Engineer: The target is a recombinase family protein from Actinomycetes.

Target sequence: MITGVFGGLSKGERNRIKIRVRASMAAITCTEGRFLGGRPPYGYRLVDAGPHPNPPKAADGKRMRRLAIDECAAAIVQRIFAEFLGLGGNRERGFFAIASGLTRDGVPCPAAHDPARNRHRAGASWSKATVRTILMNPRYTG

Starting binder: SDELLQDLRDRMEEHIFIIGQSIKNLEQAVEDLDLERIDRSISAIAMYASAALRFFRRKRAEILS

Analyst: All structures and outcomes here are computed predictions, with no experimental check.

Engineer: What happens with Arg11Asn in the binder's first helix and Ser43Glu in its second?

Analyst: Predicted binding is greatly reduced. In the starting design, Arg11 rests against the target's Arg93 and Gly94, and Ser43 hydrogen bonds to its Arg20. The variant cannot be placed reliably, so neither change can be singled out, and the start remains the working design.

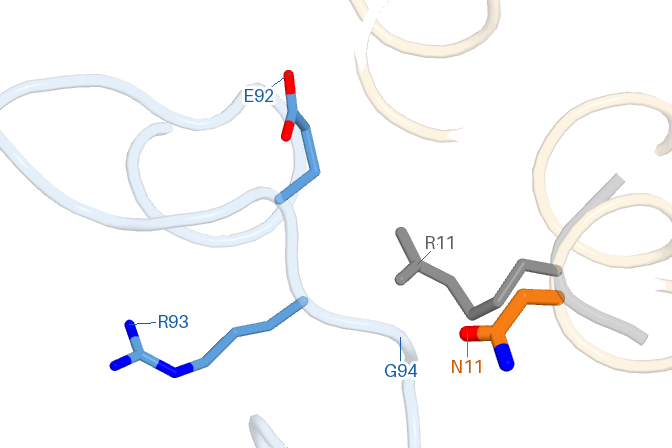
Arg11Asn, with the old side chain gray, the new one orange, and target Glu92, Arg93 and Gly94 blue. Dashes in these pictures mark polar contacts in a single prediction; only those that persist from model to model count as bonds in the text.

Engineer: How about Arg54Phe and Arg58Trp, late in the second helix?

Analyst: That variant is far less likely to bind, by the model. Arg54 normally hydrogen bonds to the backbone of target Leu85, while Arg58 forms a salt bridge with target Glu92 beside the like-charged Arg91. No dependable pose emerges, perhaps because bulky aromatics substitute poorly for those polar contacts.

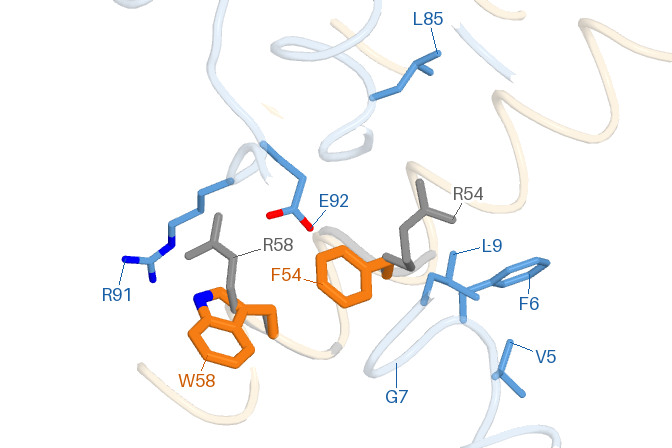
Arg54Phe and Arg58Trp laid onto the earlier pose, near target Leu85, Arg91 and Glu92.

Engineer: And Gln21Leu in the first helix with Ser50Trp in the second?

Analyst: The pair is predicted to be deleterious. Gln21 lies against target Met136 in the working design, and Ser50 has no steady partner. The variant's position is uncertain, so its contacts cannot explain the decline.

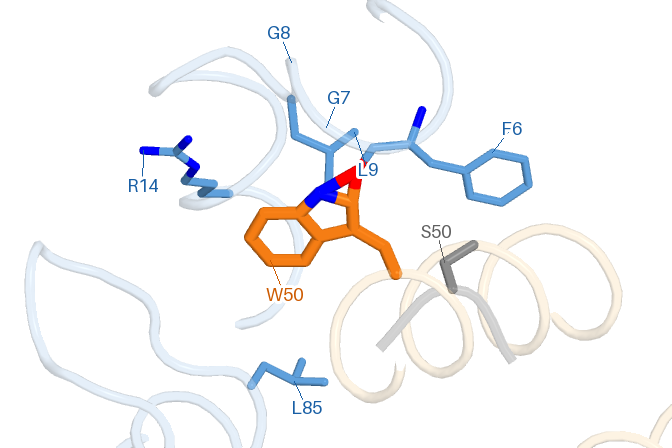
Ser50Trp with target Phe6, Leu9, Arg14 and Leu85.

Engineer: What do Arg11Asp and Met47Gln do?

Analyst: They sharply reduce predicted binding and leave no reliable pose. Met47, midway along the second helix, ordinarily touches the target's hydrophobic Ile17 and Leu85. Glutamine makes that position polar while aspartate reverses the charge at 11, and either could contribute.

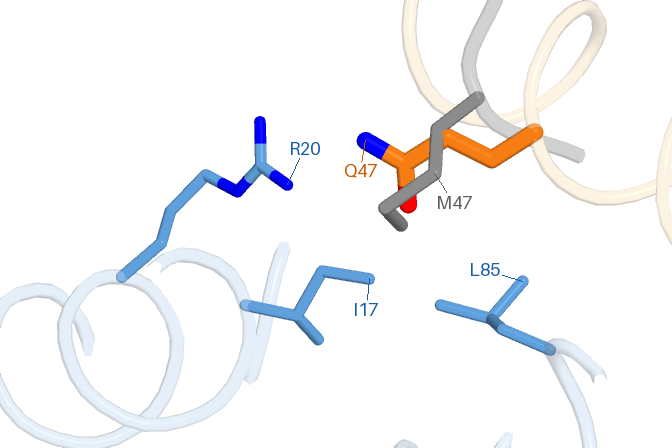
Met47Gln with target Ile17, Arg20 and Leu85.

Engineer: What about Arg40Met and Ser50Leu, both in the second helix?

Analyst: The modelled interface deteriorates. Met40 still touches target Gly142 but lacks the backbone hydrogen bond that Arg40 makes to target Arg20. Leu50 gains contact with target Leu9, so an added hydrophobic contact is apparently not enough to make this pair worthwhile.

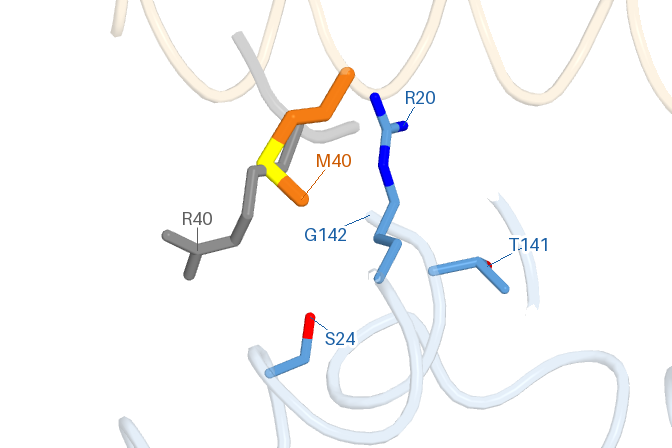
Arg40Met with target Arg20, Ser24, Thr141 and Gly142.

Engineer: How does Gln21Tyr fare with Arg57Phe?

Analyst: Predicted binding is reduced. Tyrosine meets target Met136 just as glutamine does, and position 57 in the second helix has no lasting target contact with either side chain. The contacts do not explain this result.

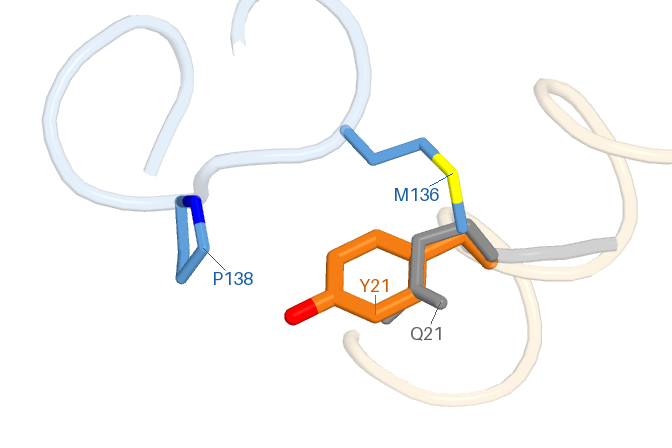
Gln21Tyr with target Met136 and Pro138.

Engineer: And Arg11Met together with Arg40Tyr?

Analyst: The model rates this variant less likely to bind. It replaces the arginine lying on target Arg93 and Gly94 and the one beside target Arg20 and Gly142. Without a trustworthy pose, what the uncharged replacements do there is unclear.

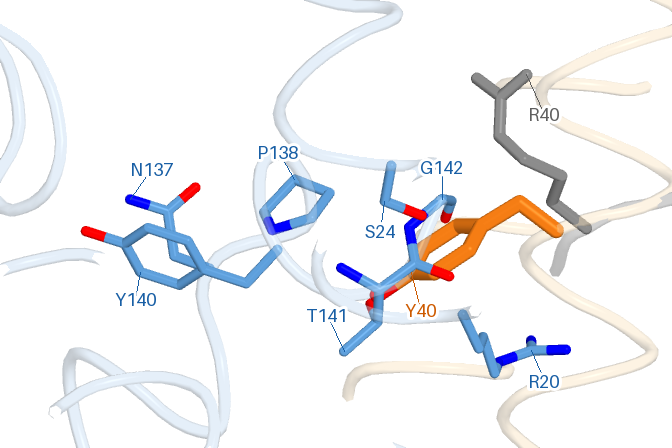
Arg40Tyr laid onto the earlier pose, near target Arg20, Thr141 and Gly142.

Engineer: What comes of Ser43Val and Arg54Leu?

Analyst: They are predicted to be neutral, so the working design stays. Val43 rests against target Arg20 in place of serine's hydrogen bond. Leu54 gives up the bond to the backbone of target Leu85 and only grazes the target's Arg14 and Glu92. This suggests that neither hydrogen bond is essential.

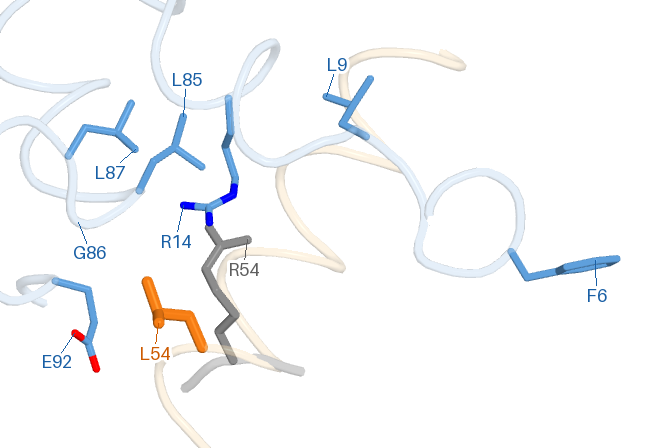
Arg54Leu with target Arg14, Leu85 and Glu92.

Engineer: Suppose Gln21Leu is paired with Tyr48Leu.

Analyst: Predicted binding falls. Tyr48, in the middle of the second helix, normally sits on target Leu85, and Gln21 on target Met136. A leucine may fill the tyrosine's space poorly, but the pose is uncertain, and Gln21Leu could also be responsible.

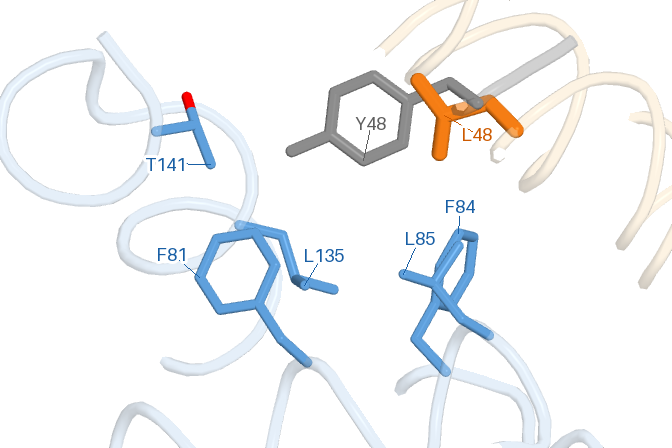
Tyr48Leu with target Phe81, Phe84, Leu85 and Leu135.

Engineer: What about Met47Asp and Phe55Arg in the second helix?

Analyst: Predicted binding is about unchanged, and the pair is not kept. Asp47 leaves target Leu85, still touches Ile17, and forms salt bridges with the target's Arg16 and Arg20. Arg55 stays against target Glu92, trading a backbone hydrogen bond with it for bonds to the backbone of target Phe84 and Arg93. Binder Arg40 gains contacts with target Arg20 and Ser24, while binder Arg11 loses its packing. The gains and losses plausibly cancel.

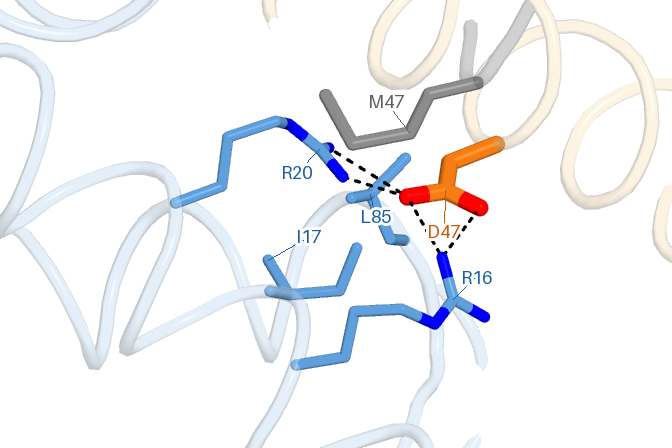
Met47Asp with target Arg16, Ile17, Arg20 and Leu85.

Engineer: How do Ile18Ala, in the first helix, and Ser43Thr turn out?

Analyst: The modelled interface worsens. Ile18 nestles among the target's Phe84, Phe95 and Leu135, whereas alanine reaches only Phe84. Thr43 touches target Arg20 without serine's hydrogen bond, and binder Arg11 and Arg54 gain polar contacts with target Glu92. Since the neutral Val43 variant also lacks that serine bond, lost hydrophobic packing at 18 is the likelier cause.

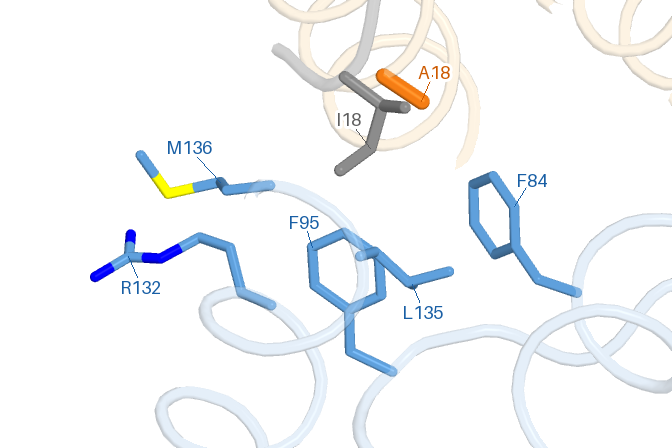
Ile18Ala with target Phe84, Phe95 and Leu135.

Engineer: And Arg40Lys with Ala44Thr, one helical turn apart?

Analyst: This variant is more likely to bind, by the model, and becomes the working design. Lys40 preserves the backbone hydrogen bond to target Arg20 and the contact with Gly142. Where Ala44 only brushes target Arg20 and Thr141, threonine hydrogen bonds to Arg20. That bond is a plausible source of the gain, although the two changes are not separated.

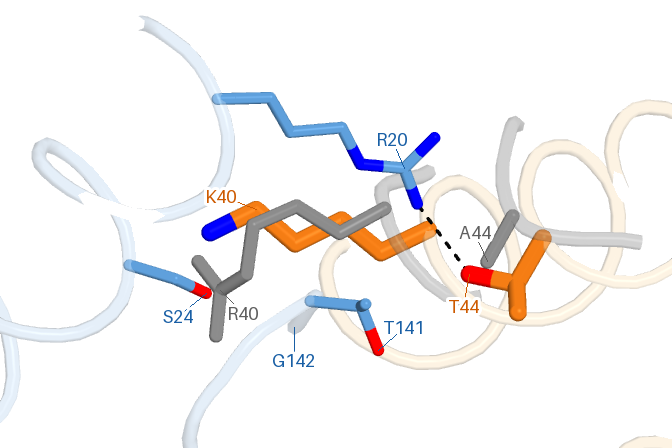
Arg40Lys and Ala44Thr with target Arg20, Thr141 and Gly142.

Engineer: From there, what do Tyr48Glu and Arg58Glu do?

Analyst: They are predicted to be strongly deleterious. In the working design, Tyr48 lies against target Phe84 and Leu85 and hydrogen bonds to the backbone of Leu135, while Arg58 pairs with target Glu92. The variant has no reliable placement, but a charge at a hydrophobic patch and an acid facing another acid would both be expected to cost binding.

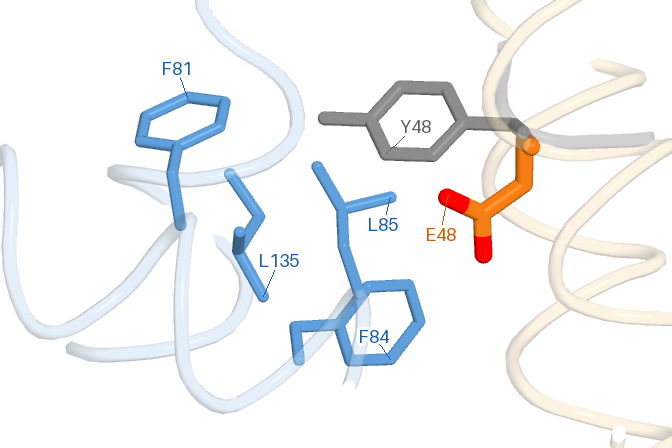
Tyr48Glu laid onto the earlier pose, near target Phe84, Leu85 and Leu135.

Engineer: What about Phe17Met in the first helix, plus Lys40Ala?

Analyst: The modelled interface holds about level, and neither change is adopted. Phe17 touches target Arg132 and Met136, whereas methionine keeps only Arg132. Ala40 retains both the backbone bond to target Arg20 and the Gly142 contact, suggesting that position 40 needs no long, positive side chain.

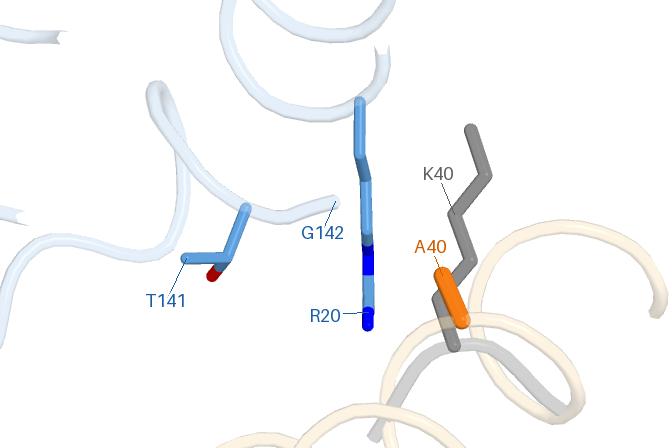
Lys40Ala with target Arg20, Thr141 and Gly142.

Engineer: And Ser43Asp with Met47Phe?

Analyst: Predicted binding drops steeply. Asp43 replaces the hydrogen bond to target Arg20 with a salt bridge, and Phe47 touches target Ile17 and Leu85 as methionine does. Farther along, binder Phe55 loses its backbone hydrogen bond to target Glu92. These modest differences do not account for so large a decline.

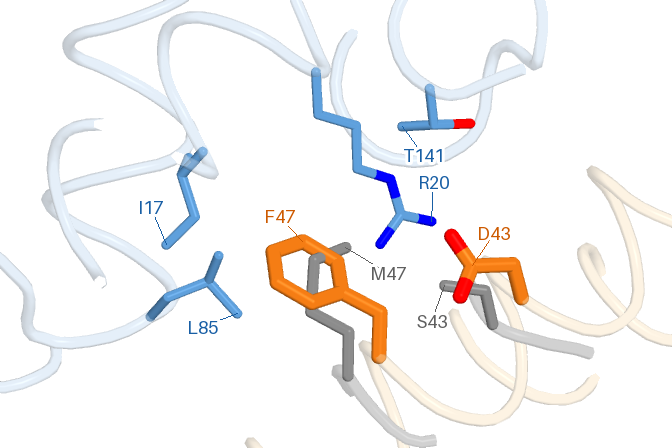
Ser43Asp and Met47Phe with target Ile17, Arg20 and Leu85.

Engineer: What happens with Glu14Pro in the first helix and Arg58His in the second?

Analyst: The modelled interface improves, and both changes join the working design. Glu14 touches target Gly94 and Phe95 and hydrogen bonds to the latter's backbone. With proline, in a shifted pose, that bond gives way to hydrophobic packing against the target's Phe84, Phe95, Leu135 and Met136. His58 loses the salt bridge but hydrogen bonds to both target Arg91 and Glu92, probably easing repulsion from Arg91.

Elsewhere, binder Glu13 gains a salt bridge with target Arg132 and contact with Met136, and binder Arg11 reaches target Phe95. Binder Phe17 leaves target Arg132, and Ile18 leaves target Phe84 and Phe95. The benefit could come from either change or from the rearrangement as a whole.

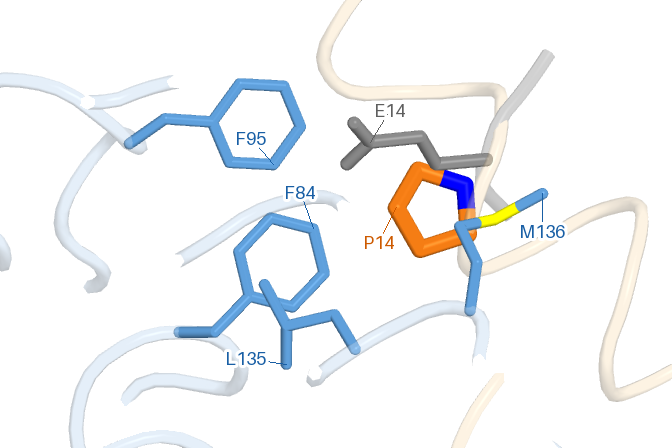
Glu14Pro, with the old binder laid onto the new pose, beside target Phe84, Phe95, Leu135 and Met136.

Engineer: How about Glu13Ile and Tyr48Ile on that binder?

Analyst: By the model, binding becomes less likely. Ile13 keeps contact with target Met136 but cannot form the salt bridge to Arg132, and Ile48 hardly reaches target Leu85, where tyrosine rests. The pose also shifts: binder Arg11, Phe17 and Ile18 find new contacts, while Pro14, Ile18 and Met47 lose others. The missing salt bridge and thinner packing at 48 may both matter.

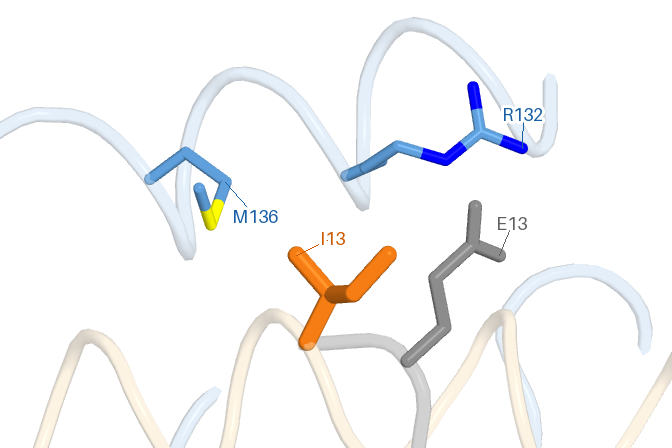
Glu13Ile with target Arg132 and Met136.

Engineer: And Phe17Tyr with Ile45Thr?

Analyst: The pair is predicted to be beneficial and is carried forward. Tyr17 keeps phenylalanine's contact with target Met136 and adds a hydrogen bond to its backbone. Position 45, in the second helix, has no steady target contact before or after. Binder Ile18 moves from target Thr141 to Phe81 and Phe84, Gln21 picks up target Thr141, and Pro14 loses target Leu135. Tyrosine's hydroxyl offers the simplest explanation, but Thr45 may act indirectly.

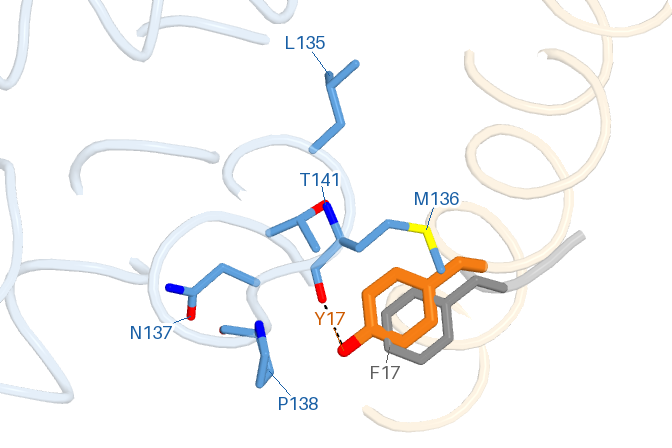
Phe17Tyr with target Leu135, Met136, Asn137 and Pro138.

Engineer: Which design comes out best overall?

Analyst: The one carrying Glu14Pro, Phe17Tyr, Arg40Lys, Ala44Thr, Ile45Thr and Arg58His. Its interface is confidently modelled, and its predicted binding is greatly improved over the start.

Final sequence: SDELLQDLRDRMEPHIYIIGQSIKNLEQAVEDLDLERIDKSISTTAMYASAALRFFRHKRAEILS

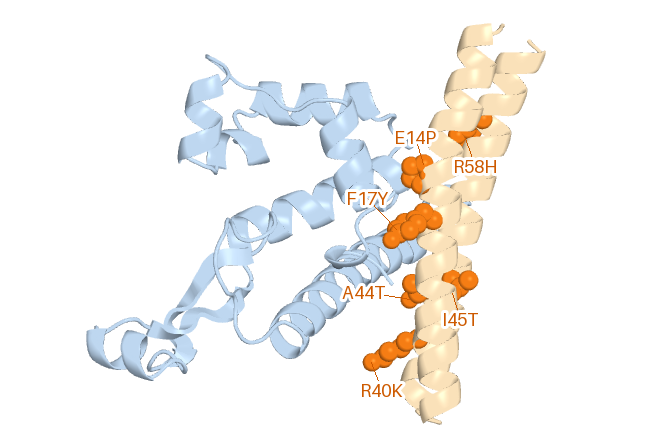
The final complex, with the target pale blue, the binder pale orange, and side chains that differ from the start as orange spheres.

Engineer: So what does this target want from a binder?

Analyst: The predictions favor hydrophobic cover for the target's Phe81, Phe84, Leu85, Phe95 and Met136, supplied by binder Pro14, Tyr17, Ile18, Tyr48 and Ala51, with Arg11 and His15 also lying against target Phe84. Around that patch they favor matched polar groups: an acid at binder 13 for target Arg132, tyrosine at 17 for the backbone of target Met136, and histidine at 58 for target Arg91 and Glu92. Small hydroxyl side chains suit 43 and 44, where in the final pose serine bonds to target Arg16 and threonine simply rests on Arg20. Position 40 appears to accept lysine or alanine.

Because the changes come in pairs, the cautions are inferences. The predictions disfavor replacing binder Arg11, Gln21 or Tyr48, shrinking Ile18, and enlarging Ser50. They also argue against an acid at 43, glutamine or phenylalanine at 47, and tryptophan or glutamate at 58.